# Anatomy of a minibinder interface on the Clostridium Veg protein

The target is the Veg protein from Clostridium.

Target sequence: MELNKTIATIKKDIQNHLGEKVTLKANGGRKKILVNDGVIESVHPSIFVVRLENDTQRTVTYSYSDVLTKTVLLYYPV

Starting binder, 84 residues: DNEMSREIVAIFNFLQDNIYDEKKVRSVGRRMVRKARRLKRKDPLLAKFYIEHVKSILQYFLKREPGNKVIKKVLKELDEIAKQ

The two are predicted to dock like this:
């Protein structure tokens, strides 16, 4: 399995949800789980940006590699 | 590459936090241009990927502030380096 195919699939899935709500669950290390609700605001070659619902002046930024390694998990509401 | 991705994340977050501080935007813009020039001389393919990544971020902020002359200048300088 080629890593580039897996990254490309993750990027495509995120692009398909551009502008949609997402819940992010991030492994903060040391057994911490960070949960954020937001909207996928932009996608870029290596990263994507989520604008937080609880503070719309704030964004969180992750790479597609962070999704691949399960450093962050994405959940889309139905 | 994780190292490039982490740098791009850091650049985005810096701009998001400081977009209305012209001095800080100029500072990160100068860093981008200097790195692009260094990479162009040492590793032209990596320079191309770096320029692509930082331009995408700069264009995002320019859409939010279309009159941002600092970002426009940085984009122009990056385009000049890419043509070399």
């Amino acid at each position: 399995m080629e890593l580039n195919k897996t990254i490309a699939t993750i990027k495509k899935d995120i692009q398909n949800h551009l502008g949609e709500k997402v819940t992010l669950k991030a492994n903060g290390g040391r057994k911490k789980i960070l949960v954020n609700d937001g909207v996928i605001e932009s996608v870029h070659p290596s990263i994507f940006v989520v604008r937080l619902e609880n503070d719309t002046q704030r964004t969180v930024t992750y790479s597609y590699s962070d999704v691949l390694t399960k450093t962050v998990l994405l959940y889309y509401p139905v | 590459d994780n190292e490039m991705s982490r740098e791009i994340v850091a650049i985005f977050n810096f701009l998001q936090d400081n977009i209305y501080d012209e001095k800080k935007v100029r500072s990160v813009g100068r860093r981008m241009v200097r790195k692009a020039r260094r990479l162009k001389r040492k590793d032209p393919l990596l320079a191309k990927f770096y320029i692509e990544h930082v331009k995408s971020i700069l264009q995002y902020f320019l859409k939010r502030e279309p009159g941002n002359k600092v970002i426009k200048k940085v984009l122009k300088e990056l385009d000049e380096i890419a043509k070399q």

Every structure and every binding effect described here was computed, and none was measured in the lab.

## Helix 3 beside E41, H44 and I47

The first variant was Y60F. Y60 sits on the binder's helix 3, where it hydrogen-bonded to the target's E41 and packed against E41, S42 and H44. The substitution keeps the aromatic ring and removes the hydroxyl. Predicted affinity fell by a wide margin, so Y60 stayed in the working design. The model no longer gave a dependable placement for the binder, which leaves no new contacts to read. The likely reason is the missing hydroxyl: phenylalanine cannot make the hydrogen bond that tyrosine made to E41, a charged residue that is costly to leave without a polar partner.

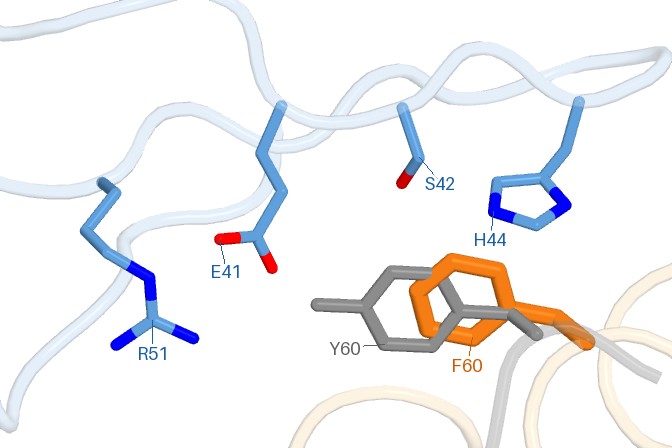
Close-up of Y60F, with the old side chain in gray, the new one in orange and the target's E41, S42, H44 and R51 in blue. The close-ups each come from a single predicted structure, whose polar contacts are dashed; the description keeps to bonds found in a majority of the models.

Next came R64Y, one helical turn further along helix 3. R64 lay close to the target's R51, a pairing of like charges, and had no favorable contact listed. Tyrosine takes away the positive charge and puts an aromatic ring in its place. This variant was predicted to be strongly damaging, and the working design kept R64. Once again the modelled complex lost its well-defined arrangement. The contacts do not explain this result, since removing a positive charge near R51 should, if anything, have eased repulsion.

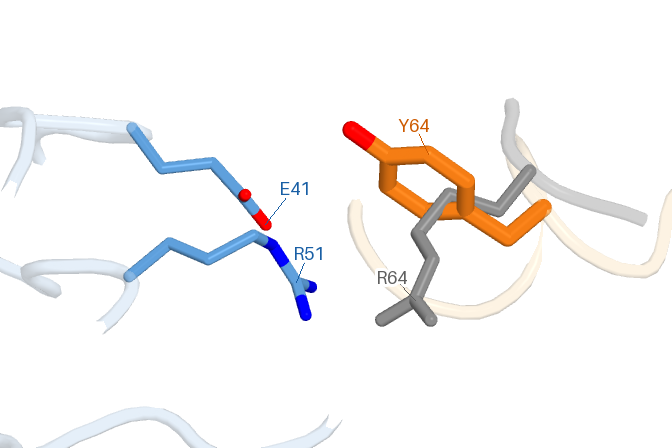
Close-up of R64Y, showing the target's E41 and R51.

The I57L variant tested a subtler change on the same helix. I57 packed against the target's I47, and leucine has the same number of carbons with the branch moved one position further out. Predicted binding was essentially unchanged, and I57 was kept. In the model, L57 still packed on I47 and also reached H44, while the binder's Q16, over on helix 1, picked up a hydrogen bond to T59. Those extra contacts brought no clear predicted gain. The simplest inference is that this spot asks for a greasy side chain of about this size and is not particular about its branching.

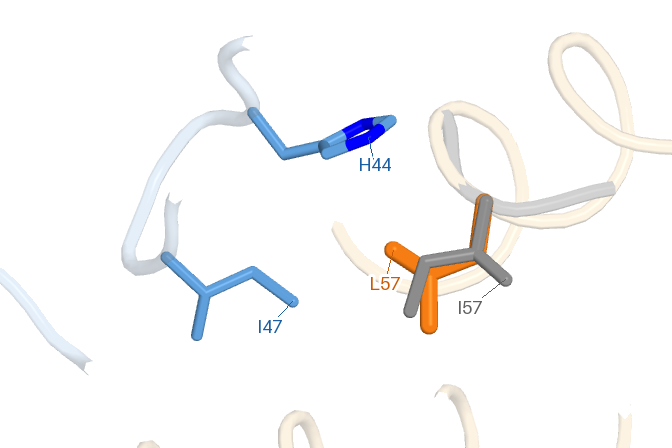
Close-up of I57L, showing the target's H44 and I47.

## Both helices around P45 and S46

S5L moved to helix 1. S5 made only light contact with the target's S46, I47 and S63, and leucine is both larger and hydrophobic. The variant scored below the working design, a plain drop in predicted affinity, so S5 remained. L5 made no more than glancing contact with S46 and S65. Elsewhere, Q16 gained a hydrogen bond to T59, but V9 lost its packing on I47. A plausible reading is that the bulkier, greasy side chain found little to pack on among serines.

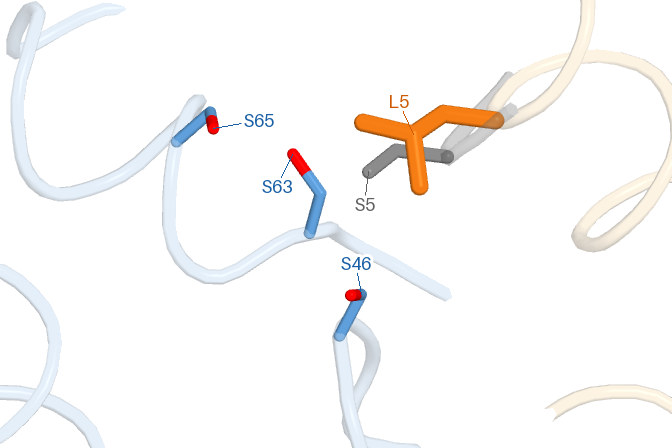
Close-up of S5L in the starting design, showing the target's S46, S63 and S65.

In the H53Q variant, the change was on helix 3. H53 packed against P45 and S46 and hydrogen-bonded to S46. Glutamine gives up the aromatic ring for a flexible chain ending in an amide. Here predicted affinity rose, and Q53 was carried forward into the working design. Q53 kept the packing on P45 and S46 and the hydrogen bond to S46, and its side chain added another to the backbone of S46. An amide can both donate and accept hydrogen bonds, which probably suits this polar stretch of loop.

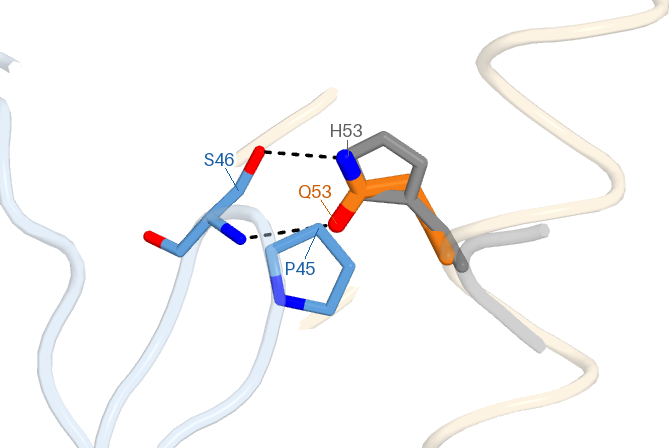
Close-up of H53Q, showing the target's P45 and S46.

With Q53 in place, S5A returned to position 5. S5 was now lightly touching S46, I47, S63 and S65, and alanine trims the side chain by removing its hydroxyl. The substitution was predicted to be tolerated, with no real difference from the working design, which kept S5. A5 still brushed S46, I47 and S63, though no longer S65. The serine hydroxyl therefore seems to contribute little here, in keeping with its lack of any listed hydrogen bond to the target.

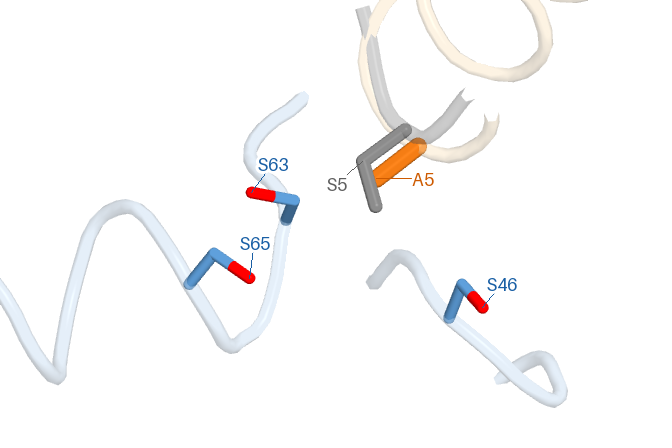
Close-up of S5A, showing the target's S46, S63 and S65.

## Helix 1 over I47 and V49

I8M changed a residue on helix 1 that packed against the target's I47. Methionine is also hydrophobic, but its chain is unbranched, longer and more flexible. The variant was predicted to be advantageous, and M8 joined Q53 in the working design. M8 packed on I47 just as I8 had, while the neighboring V9 lost its own contact with I47. The contact list by itself does not account for the improvement; a flexible side chain may simply settle better against I47.

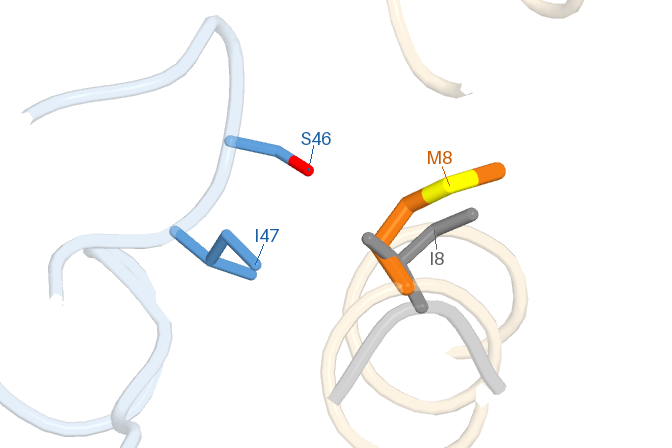
Close-up of I8M, showing the target's S46 and I47.

F12Y came one turn further along helix 1. F12 packed on I47, V49 and T61, and tyrosine keeps the ring while adding a hydroxyl at its tip. Predicted binding held level, so F12 stayed. Y12 still packed on I47 and V49 but no longer on T61, and the new hydroxyl made no listed hydrogen bond to the target. With the ring still resting on the same two hydrophobic residues, a small net effect is unsurprising.

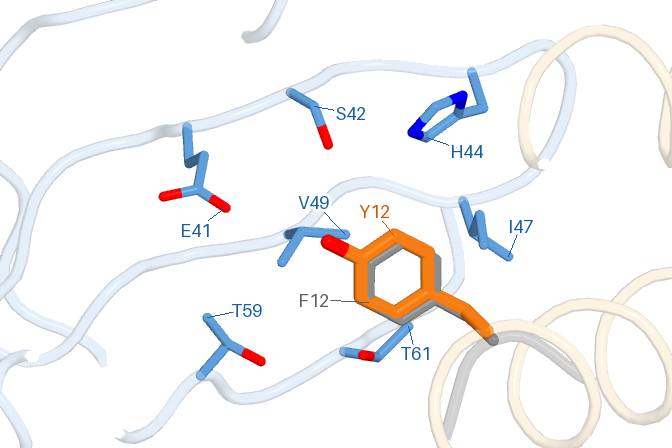
Close-up of F12Y, showing the target's E41, S42, H44, I47, V49, T59 and T61.

## The ends of helix 1, from S65 to T59

S5L was then tried again, this time in a working design that carried Q53 and M8. S5 had light contact with S46, I47, S63 and S65. Predicted affinity fell sharply, further than when the same substitution was made in the starting design, and S5 was retained. L5 now packed on S63, yet F12 lost its packing on T61. Since alanine was tolerated here and leucine was not, the side chain's size is the likeliest problem, although the contacts do not show why the predicted penalty grew.

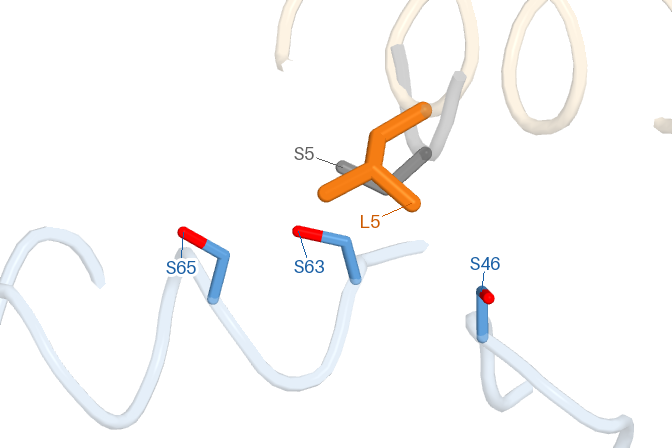
Close-up of S5L in the design carrying Q53 and M8, showing the target's S46, S63 and S65.

D1L altered the binder's first residue, which lies in a loop ahead of helix 1 and had no steady contact with the target. The substitution swaps a negative charge for a hydrophobic side chain. Predicted binding did not move appreciably, and D1 was kept. L1 made no steady contact either, which fits a position that sits outside the working interface.

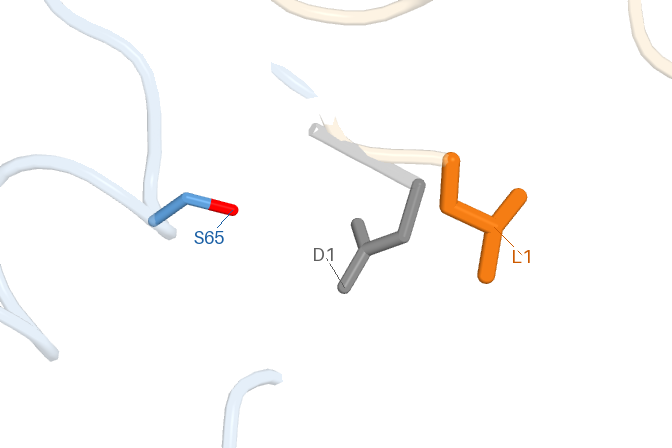
Close-up of D1L, showing the target's S65.

Q16D took the other end of the helix 1 contact surface. Q16 lightly touched the target's R51 and T59. Aspartate is shorter and carries a negative charge, which could in principle suit a neighborhood containing an arginine. Even so, the variant was predicted to diminish binding, and Q16 stayed. The model showed D16 hydrogen-bonded to T59, and V9 packing on I47 once more. Both look like gains, so the contacts do not explain the lower prediction. They do show that an extra hydrogen bond is no guarantee of a better score.

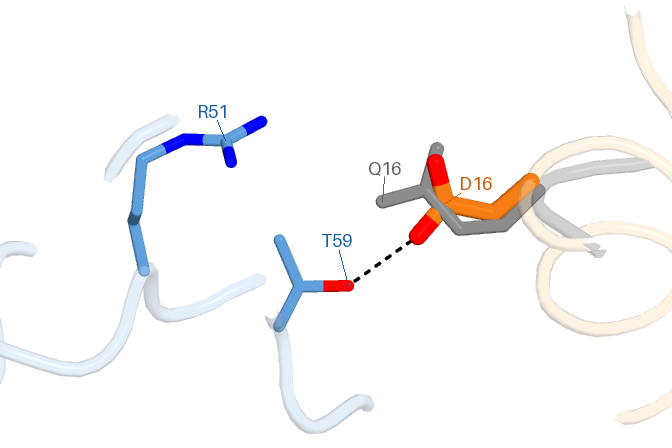
Close-up of Q16D, showing the target's R51 and T59.

N2R went back to the start of helix 1, where N2 was in slight contact with S65. Arginine is much longer and brings a positive charge. The change scored about level with the working design, which kept N2. R2 touched S65 just as lightly as N2 had. No acidic target residue appeared among its contacts, so the added charge probably had nothing to pair with.

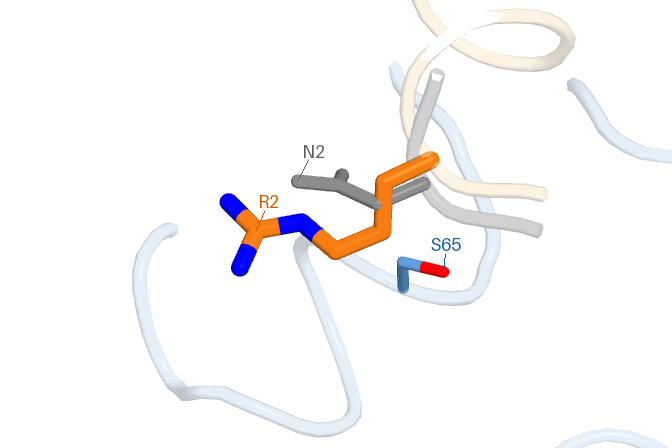
Close-up of N2R, showing the target's S65.

## The I47 and V49 patch and the E41 corner

F12M revisited position 12, where F12 packed on I47, V49 and T61. This substitution replaces a rigid aromatic ring with a flexible, unbranched hydrophobic chain. It was predicted to boost binding, and M12 entered the working design alongside Q53 and M8. M12 held on to all three of those contacts and added H44, even as the neighboring N13 lost its hydrogen bond to T61. Flexibility is the likely advantage: methionine can adapt to an uneven surface in a way that neither phenylalanine nor tyrosine can.

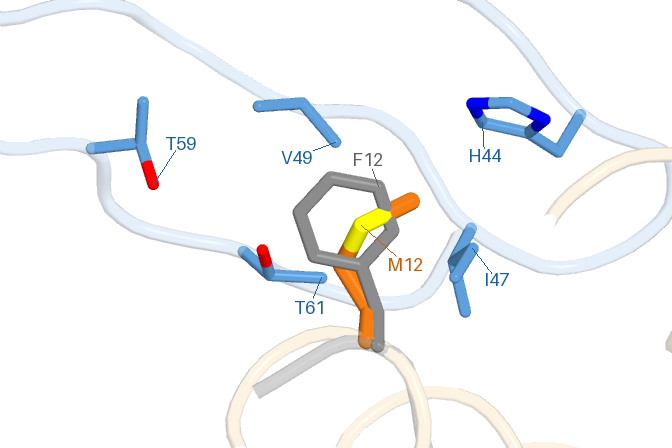
Close-up of F12M, showing the target's H44, I47, V49, T59 and T61.

Y60Q came back to the tyrosine on helix 3, still hydrogen-bonded to E41 and packed on E41, S42 and H44. Glutamine retains the ability to hydrogen-bond but has no ring. Predicted affinity dropped steeply, and Y60 was left in place. The binder's position on the target became uncertain in the model, so no replacement contacts can be described. Polarity without the aromatic surface was apparently not enough.

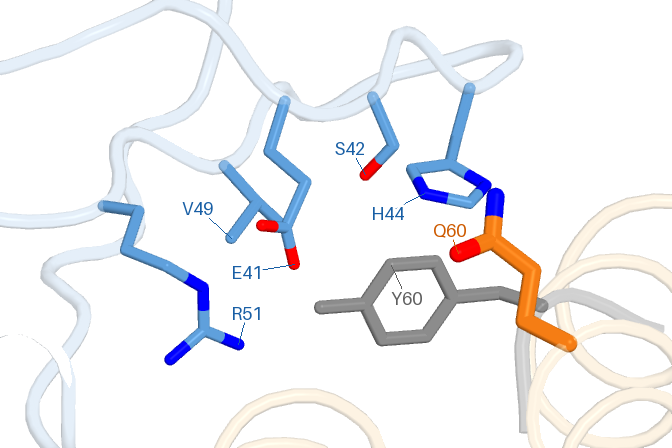
Close-up of Y60Q, with the variant laid onto the earlier design's pose, showing the target's E41, S42, H44, V49 and R51.

R64K kept the positive charge at position 64 while changing the group that carries it. In the working design by this stage, R64 formed a salt bridge with the target's E41, while still lying near the like-charged R51. The predicted effect was neutral, and R64 was kept. K64 made the same salt bridge and sat just as close to R51. Taken with the damaging prediction for tyrosine, this suggests that the positive charge facing E41 is what matters, more than the exact shape of the side chain.

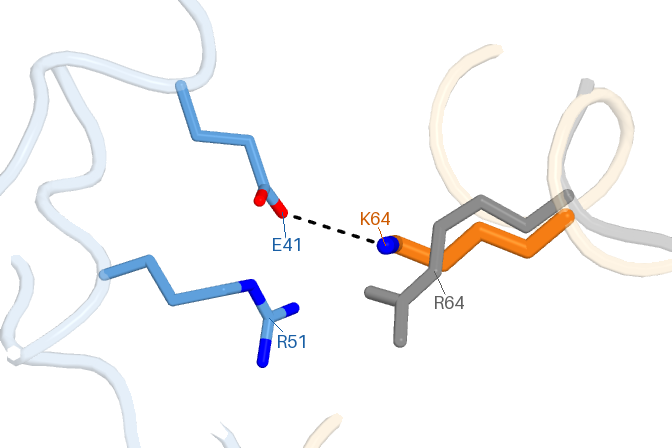
Close-up of R64K, showing the target's E41 and R51.

Y60I offered position 60 a purely hydrophobic, branched side chain in place of the tyrosine that bonded to E41 and packed on E41, S42 and H44. Predicted binding was severely reduced, and Y60 stayed. Here too the model gave no trustworthy arrangement of the complex. Isoleucine lacks both the ring and the hydroxyl, so it can replace neither part of what tyrosine was doing.

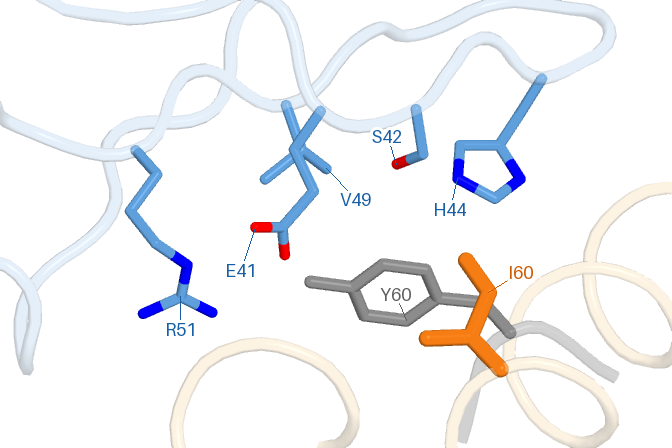
Close-up of Y60I, with the variant laid onto the earlier design's pose, showing the target's E41, S42, H44, V49 and R51.

M8D put a short, negatively charged side chain where M8 had been packing on I47. It was predicted to be highly damaging, and M8 was retained. The modelled interface lost its definition, leaving no contacts to compare. Burying a charge against a hydrophobic isoleucine is unfavorable, which is reason enough to expect a loss.

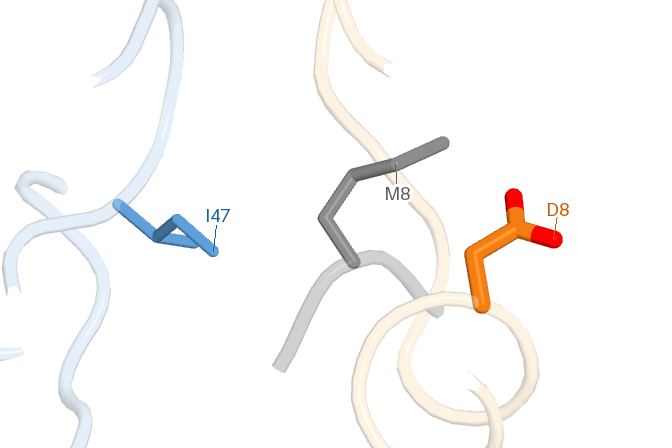
Close-up of M8D, with the variant laid onto the earlier design's pose, showing the target's I47.

## What this target wants from a binder

The best design overall was the working design after F12M, which carries H53Q, I8M and F12M. Its predicted affinity is far above that of the starting binder, and its modelled interface is well defined.

Final binder: DNEMSREMVAIMNFLQDNIYDEKKVRSVGRRMVRKARRLKRKDPLLAKFYIEQVKSILQYFLKREPGNKVIKKVLKELDEIAKQ

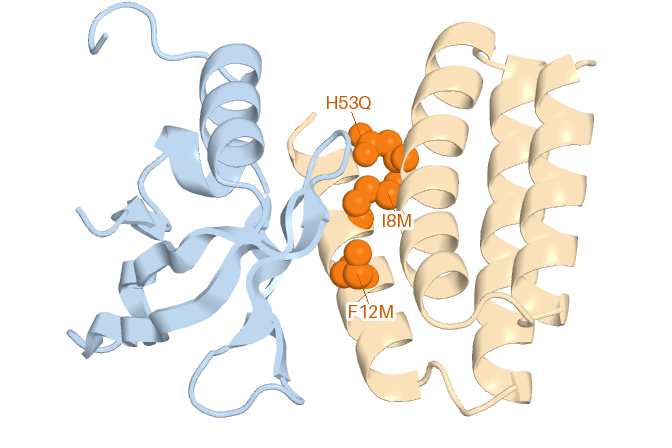
The whole final complex, with the target in pale blue, the binder in pale orange and the side chains that differ from the start shown as orange spheres.

The predictions favor a hydrophobic center flanked by specific polar contacts. Around the target's I47 and V49, binder positions 8, 12 and 57 carry the greasy part of the interface. Methionine was preferred to isoleucine at 8 and to either aromatic tried at 12, while isoleucine and leucine were about equal at 57. A negative charge at position 8 is predicted to be very costly.

At the E41 corner, position 60 calls for tyrosine. Removing the hydroxyl, the ring or both was strongly damaging in the predictions, so the pairing of an aromatic surface with a hydrogen-bonding group appears to be needed. Position 64 favors a positive charge that can pair with E41, and either arginine or lysine will serve.

Beside P45 and S46, position 53 does better with glutamine than with histidine, plausibly because of the added hydrogen bond to the loop's backbone. Position 5 should stay small: serine and alanine were predicted to be equivalent, whereas leucine was harmful both times it was tried. At position 16, glutamine is preferred to aspartate, for reasons the contacts leave open.

The outer positions 1 and 2 tolerated the one change tried at each, so they look like poor places to seek affinity. V9 and S56 also touch the target in the final model, V9 on T61 and Y62 and S56 on H44 and P45, but neither was varied, so their importance remains untested even in prediction.